# Shaping a minibinder against a DUF3304 protein

Our target is a DUF3304 domain-containing protein from the Telluria group: MAMKRIHEVWLRWCLFVVVGLSLTACEPEITHIELCGLNYTSNHIGFFVNGAAGADITPHAGGGGFVCCVGLPKRWRKGLQVTVRWRDDEQHPDVWKEKIVEVPRYEPSDIGFFAVHFYPDDSIKVLVTTKMAGYPGYPYPRPPKE

Our starting binder has 74 residues: MSKERKWKVFDRMLAIRKKLRKKGSDENFFEFNDELFKVIDDEDLSDEEIEKKLKEILKKYPKYEKYFNEIFKE

Structure prediction before any mutation:
Amino acid sequence: MAMKRIHEVWLRWCLFVVVGLSLTACEPEITHIELCGLNYTSNHIGFFVNGAAGADITPHAGGGGFVCCVGLPKRWRKGLQVTVRWRDDEQHPDVWKEKIVEVPRYEPSDIGFFAVHFYPDDSIKVLVTTKMAGYPGYPYPRPPKE
Amino acid sequence: MSKERKWKVFDRMLAIRKKLRKKGSDENFFEFNDELFKVIDDEDLSDEEIEKKLKEILKKYPKYEKYFNEIFKE
């Protein structure tokens, strides 16, 4: 009788493990897309997104220098975030700034590259897009030259 | 060049880049593409300066002439 009860508990445990493994196998599908930065500051910027390095960005410039790659879900979900780390890599190369930034909703057809916009007040805006800044409907302006 | 043409050129560059990234294209194409982008993105260049710089880039990367022609076709 004790061996029967232990067997039933063991069988339930095994079923629980199998179900748990199946649930973890339902992870969202991930796509890897290139990074680019847009620099609205007077500083030379070096940056990372979720540990993926972007190309350094000269002051008042950007929209090119694509670097592979950051992982993002193919389907956007509410609360999707990335960690952006950046520095003034000329004047203060030992000082890192970091922000957790919410990713605006994107559809699969928007998936081209991941654009990171750096502002003088240390605000960060990100976008999954197929278009360059300045294209009609792009939510942020081009970096001004001066 | 007009802003509308620049947007078409950017769209073509990005579409080709996306296709070749999937195929695992060589790194020299991405350098070529980045050099083109810098020229087209520079709002201070005259049309003559753009043409001169694009010709210099093509001389540096003659292997990619078919992509150059696709990007800049009328």

The site combines a glycine-rich loop, target G62 to G65, with a nonpolar patch formed by target F66, F113 and M132. Charges come from target E34, K131 and R142. The binder meets this surface mainly with its first two helices.

Every structure and binding change here is a computational prediction, not an observation. Each step starts from the running best, and residues belong to the binder unless I assign them to the target.

## The two contact helices and the loops

Step 1 is R17I+D34Y+F37H. In helix 1, R17 forms a salt bridge with target E34 and a hydrogen bond to the target F66 backbone. In helix 2, D34 grazes target G65 and F66, while F37 rests on target G63, G64 and M132. Once these mutations are introduced, the predicted interaction weakens sharply. No reliable pose emerges, and we cannot single out a culprit.

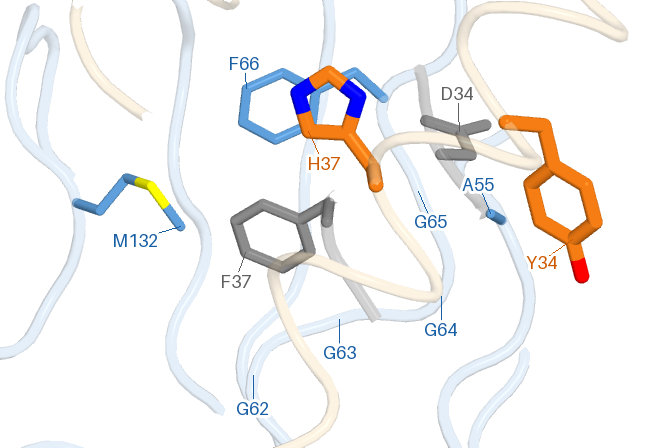
F37H and D34Y near target G62 to F66 and M132, with old side chains gray, new ones orange and target residues blue. These views use one predicted model apiece and draw its polar contacts as dashes; the discussion ignores those that don't recur across predictions.

Step 2 is F10K+F37L+K63Q. F10, in helix 1, shares target M132 with F37, while loop residue K63 has no steady partner. Our model estimates greatly diminished binding. It cannot place the binder confidently, plausibly because two rings are gone and a charge faces nonpolar surface.

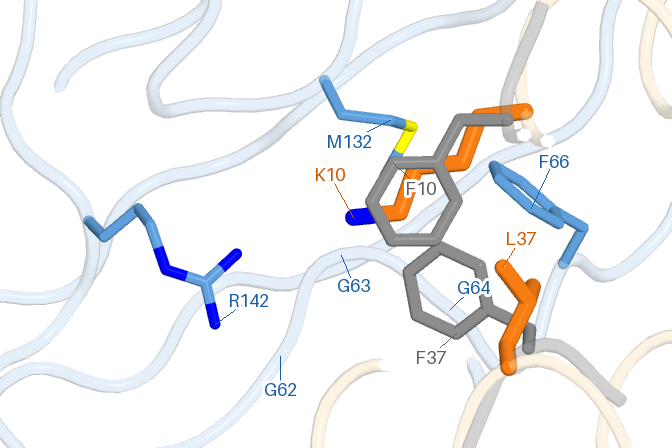
F10K and F37L, laid onto the earlier pose, near target G64, F66 and M132.

Step 3 takes that loop mutation, K63Q, alone. Versus the running best, it is predicted to bind about equally well. Q63 also makes no lasting contact, which implicates one or both phenylalanine replacements in step 2. We keep the starting design.

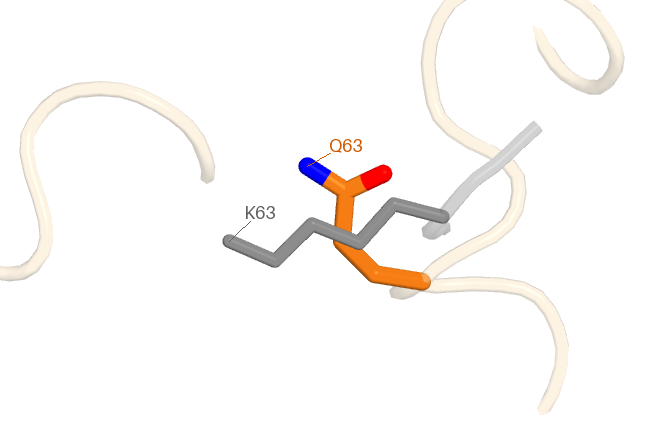
K63Q, with no target residue close enough to draw.

Step 4 is L20M+D34N+E43P. L20 has no steady contact, D34 skims target G65 and F66, and loop residue E43 pairs with target R142. For this variant, the modelled association is favored over the running best, so all three mutations carry forward.

N34 now lies against target G65 and hydrogen-bonds to the target F66 backbone. P43 still touches target R142, without the salt bridge, and M20 stays uninvolved. Elsewhere, F10 gains target F113 and K131, and W7 gains target M132 as F37 loses it. Asparagine can donate a hydrogen bond where charged aspartate cannot, which may help, though its contribution is not isolated.

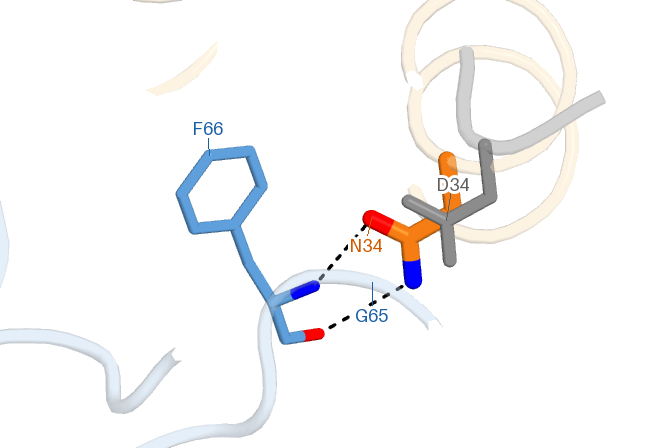
D34N beside target G65 and F66.

## Around target E34

Step 5, R21F, replaces a helix 1 arginine that forms a salt bridge with target E34. Once it is introduced, the computed interaction weakens drastically. No dependable pose remains, suggesting that this acidic spot wants a positive partner more than a ring.

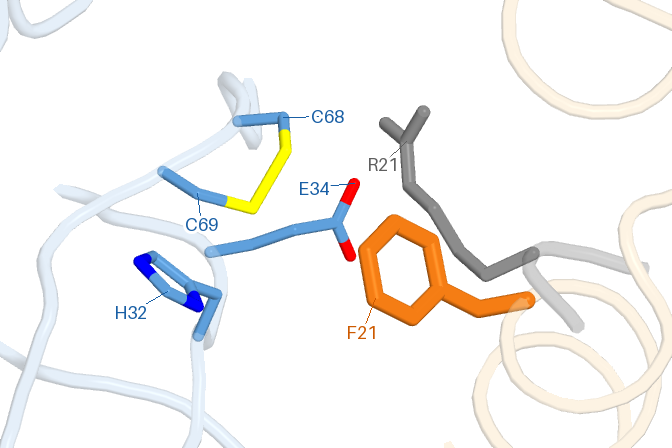
R21F near target H32, E34, C68 and C69.

Step 6 is D11H+R17I+K38T. D11 pairs with target K131, R17 holds target E34 and F66, and K38 leans on target G64. Our model estimates a large loss of binding. The binder's placement becomes uncertain, perhaps because acid–base pairings at both ends of the patch go together.

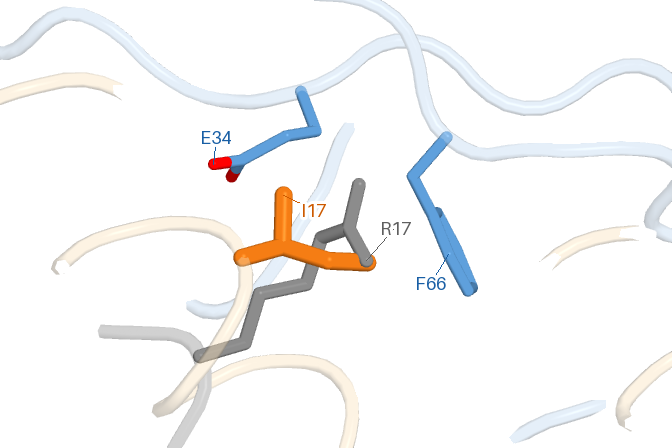
R17I beside target E34 and F66.

Step 7 is R17W+N34V+P43E, changing R17 at target E34 and F66, N34 at target G65 and F66, and P43 at target R142. Versus the running best, it is predicted to bind worse. W17 touches only target E34, and V34 merely brushes the glycine loop. E43 regains its salt bridge and K18 forms one with target E34, but the lost hydrogen bonds to the target F66 backbone may outweigh these gains.

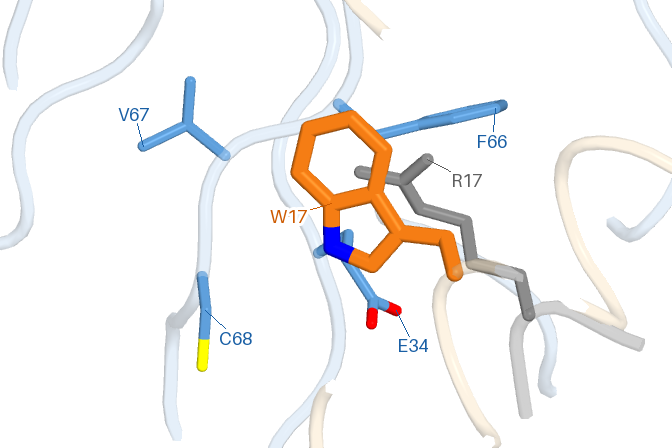
R17W near target E34, F66, V67 and C68.

## Target M132 and the length of helix 1

Step 8, I40T, changes a helix 2 residue that only just reaches target M132. The modelled association is disfavored relative to the running best. Neither T40 nor W7 keeps that contact, so isoleucine's nonpolar bulk may support the packing around it.

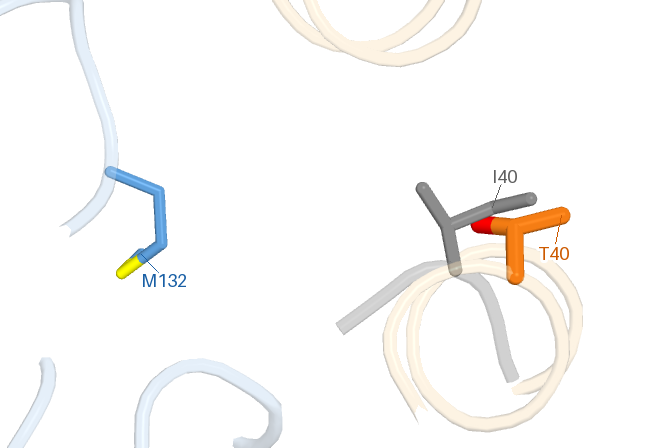
I40T near target M132.

Step 9 is F10H+R21M+K38N. F10 sits against target F113, K131 and M132, R21 pairs with target E34, and K38 touches target G64. With these mutations, the predicted interaction weakens greatly. There is no trustworthy pose to inspect, but a more polar ring and a missing salt bridge could both contribute.

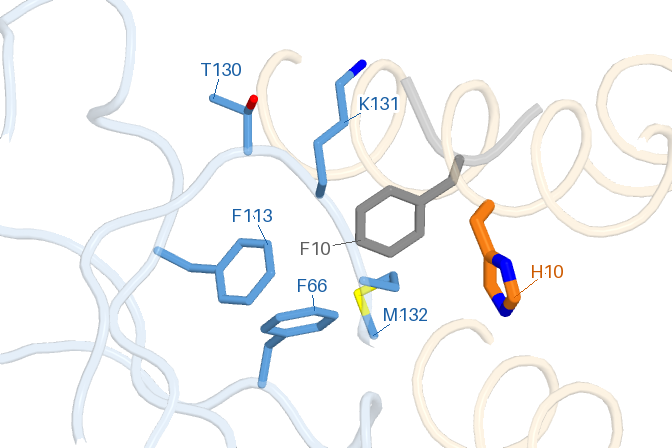
F10H among target F66, F113, K131 and M132.

Step 10, K3Q, alters a lysine early in helix 1 with no steady target contact. Our model estimates that it boosts binding, and we keep it. Q3 has no partner either, and P43 slips off target R142, so the contacts do not explain the gain.

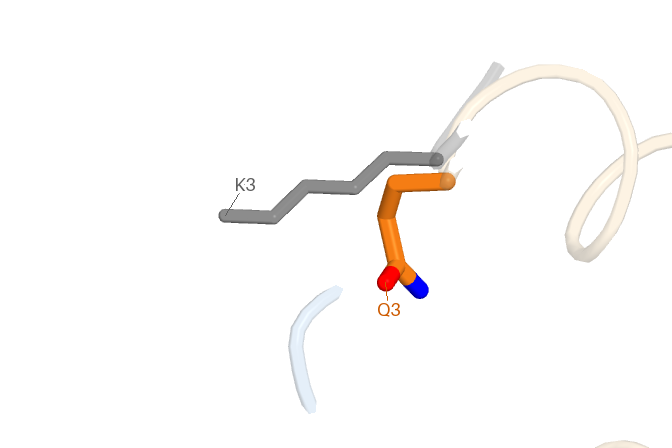
K3Q, with no target residue within drawing range.

Step 11 is R17M. The arginine still has its salt bridge to target E34 and its hydrogen bond to the target F66 backbone. Versus the running best, R17M is predicted to bind better, and it carries forward.

M17 packs against both of those target residues. Meanwhile, K18 pairs with target E34 and hydrogen-bonds to the target G112 backbone, and L14 also reaches target G112. The likely lesson is a division of labor: flexible methionine supplies the packing while the neighboring lysine supplies the charge.

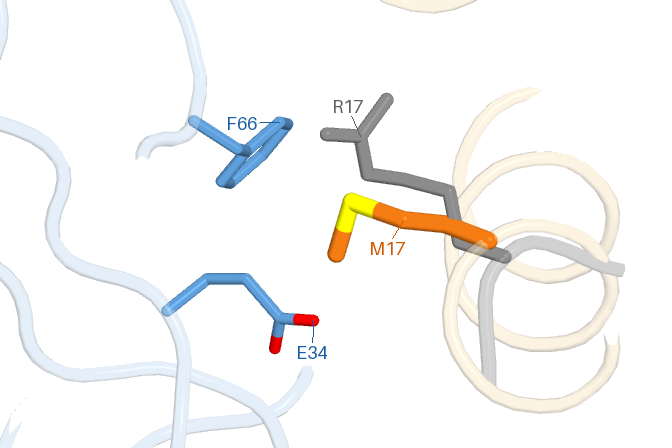
R17M beside target E34 and F66.

## The nonpolar patch and its surroundings

Step 12, F10M, replaces a ring now nestled among target F66, F113, K131 and M132. The computed association is strongly disfavored relative to the running best. M10 holds none of those contacts, and W7, L14 and K18 each lose a partner. Being nonpolar is apparently not enough; this spot seems to need a broad, flat side chain.

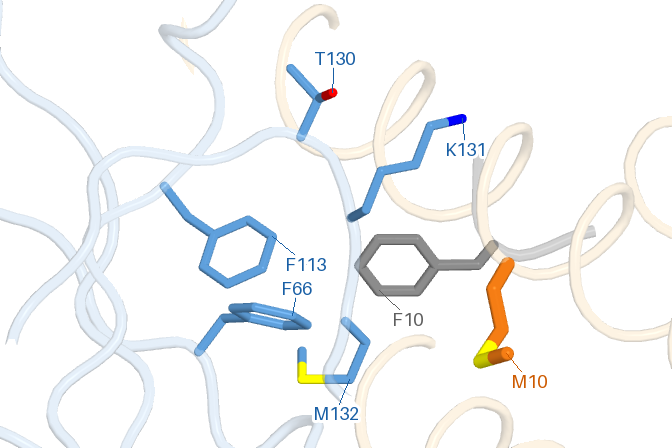
F10M among target F66, F113, K131 and M132.

Step 13 is S25A+I40M+K59E. I40 grazes target M132, while S25, in a loop, and K59, in helix 3, lack steady contacts. Once these are introduced, the predicted interaction persists essentially unaltered, and we leave them behind. None of the new residues engages the target. W7 and D41 lose target M132, so those contacts appear dispensable here.

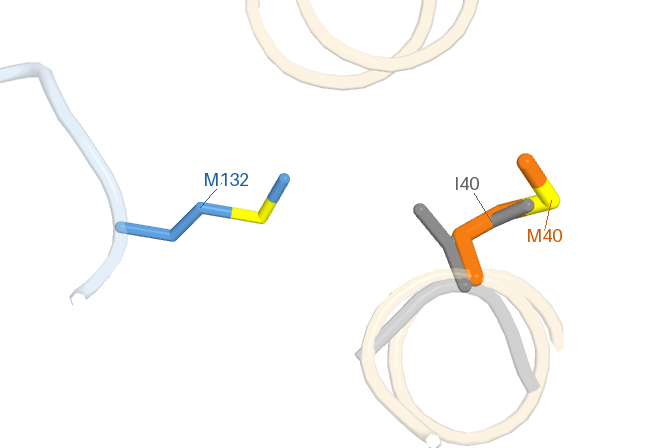
I40M near target M132.

Step 14 is F10L+K23E+N28S. Of the three, only F10 steadily touches the target, at the nonpolar patch. Our model estimates severely diminished binding. None of the replacements makes a lasting contact, and L14 trades target G112 and T130 for target F66. Given F10M, the missing ring is the likeliest cause, though the other mutations may contribute.

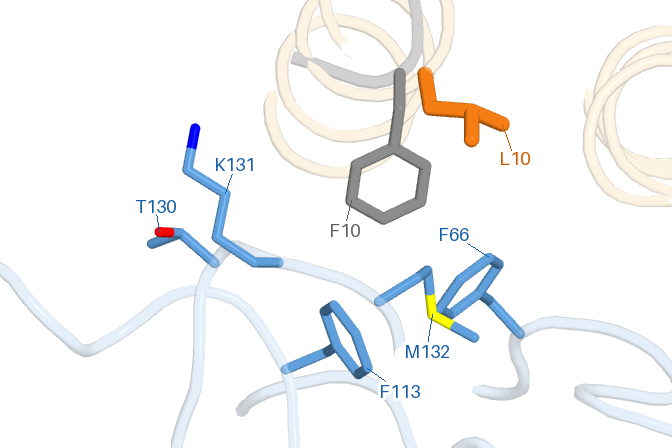
F10L among target F66, F113, K131 and M132.

Step 15, V9I, enlarges a helix 1 residue with no regular target partner. Versus the running best, it is expected to bind about as well, and it is not kept. I9 also stays out of the interface, where an extra carbon presumably matters little.

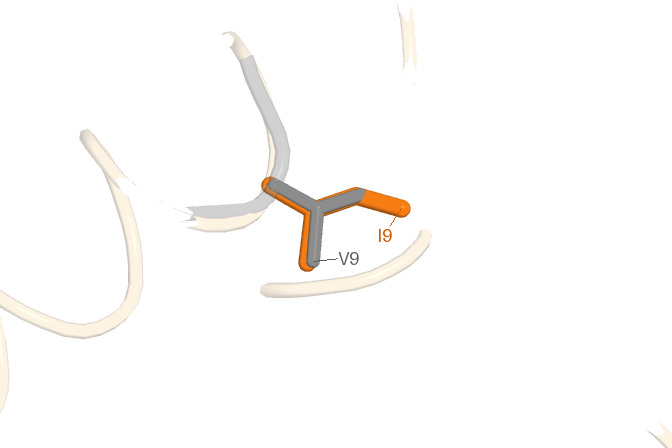
V9I, with no target residue near enough to show.

Step 16, M13A, shortens another helix 1 residue with no regular target partner. The modelled association is heavily disfavored relative to the running best. A13 makes no steady contact either, yet the pose shifts: K18 leaves target E34 and G112, while R21 reaches target I33 and G112. Methionine may brace the binder internally and so position its contact residues.

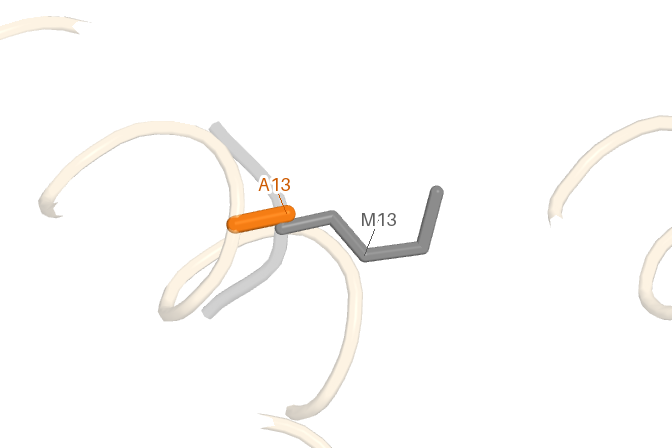
M13A, with no target residue close enough to appear.

Step 17 is W7I+F10D+L14D. W7 lies on target M132, Y135 and P136, F10 fills the nonpolar patch, and L14 meets target G112, F113 and T130. Once these mutations are introduced, the predicted interaction weakens steeply. No convincing pose survives, probably because carboxylates are costly to bury and much of the nonpolar face is gone.

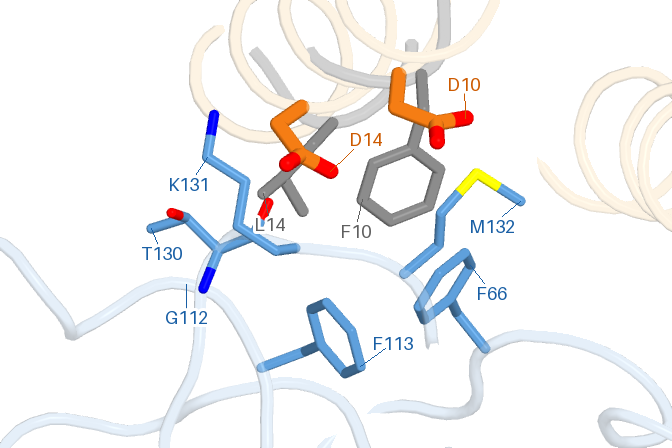
F10D and L14D, laid onto the earlier pose, near target F66, G112, F113 and M132.

## Helix 2 at the glycine loop

Step 18, K38A, removes a lysine that rests on target G64 and hydrogen-bonds to its backbone. Our model estimates little change in binding, and K38 stays. A38 has no steady contact, so the lysine's bond may be worth little more than one made with water.

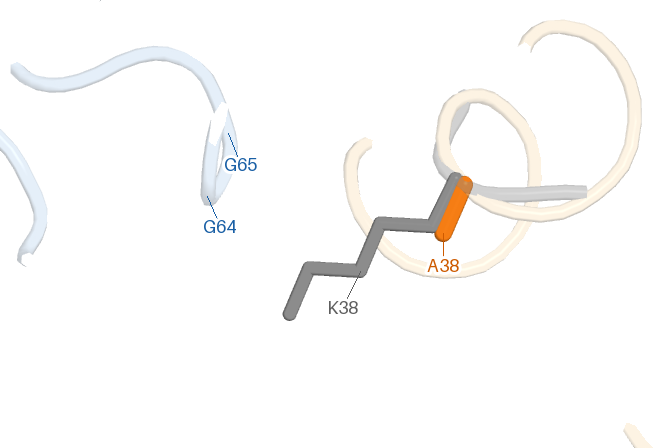
K38A near target G64 and G65.

Step 19, F37I, replaces a ring lying against target C36, G65 and F66. Versus the running best, it is predicted to bind far worse. I37 touches target G64 and F66, while L14 loses target F113 and K18 loses its salt bridge. Glycines leave their backbone exposed, and a flat ring probably covers it better than a branched side chain does.

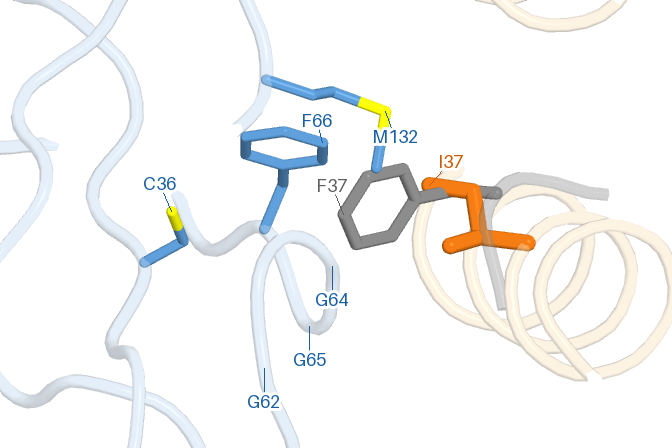
F37I near target C36, G64, G65 and F66.

## The whole interface

The overall best carries K3Q+R17M+L20M+D34N+E43P and is predicted to bind far better than the start, with a confidently modelled interface.

Here is its sequence: MSQERKWKVFDRMLAIMKKMRKKGSDENFFEFNNELFKVIDDPDLSDEEIEKKLKEILKKYPKYEKYFNEIFKE

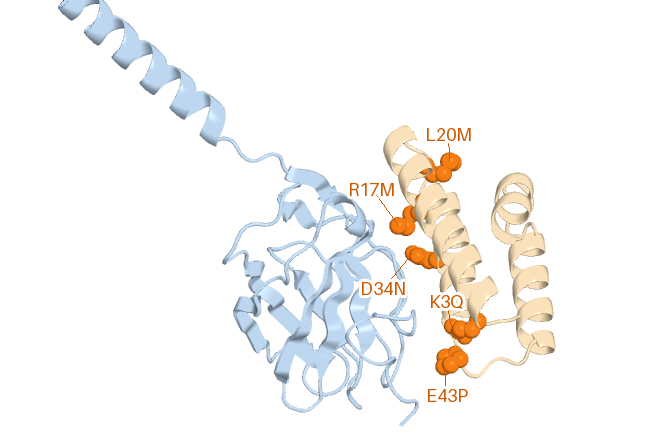
The whole final complex, with the target pale blue, the binder pale orange and side chains that differ from the start as orange spheres.

So what does this target want? The predictions favor phenylalanine at binder position 10, on the nonpolar patch, and at 37, beside the glycine loop, along with arginine at 21 facing target E34. They prefer methionine to arginine at 17, with K18 nearby to supply charge. The favored design also offers nonpolar W7 and L14, an amide at 34 for the target backbone, and acidic D11, D41 and D44 for target K131, R142 and K145, although none of these is tested alone.

The predictions argue against exchanging either phenylalanine for an aliphatic side chain, putting a ring at 21, or bringing charge onto the nonpolar patch. They also favor keeping nonpolar bulk at 13 and 40, even though these positions make little or no contact with the target.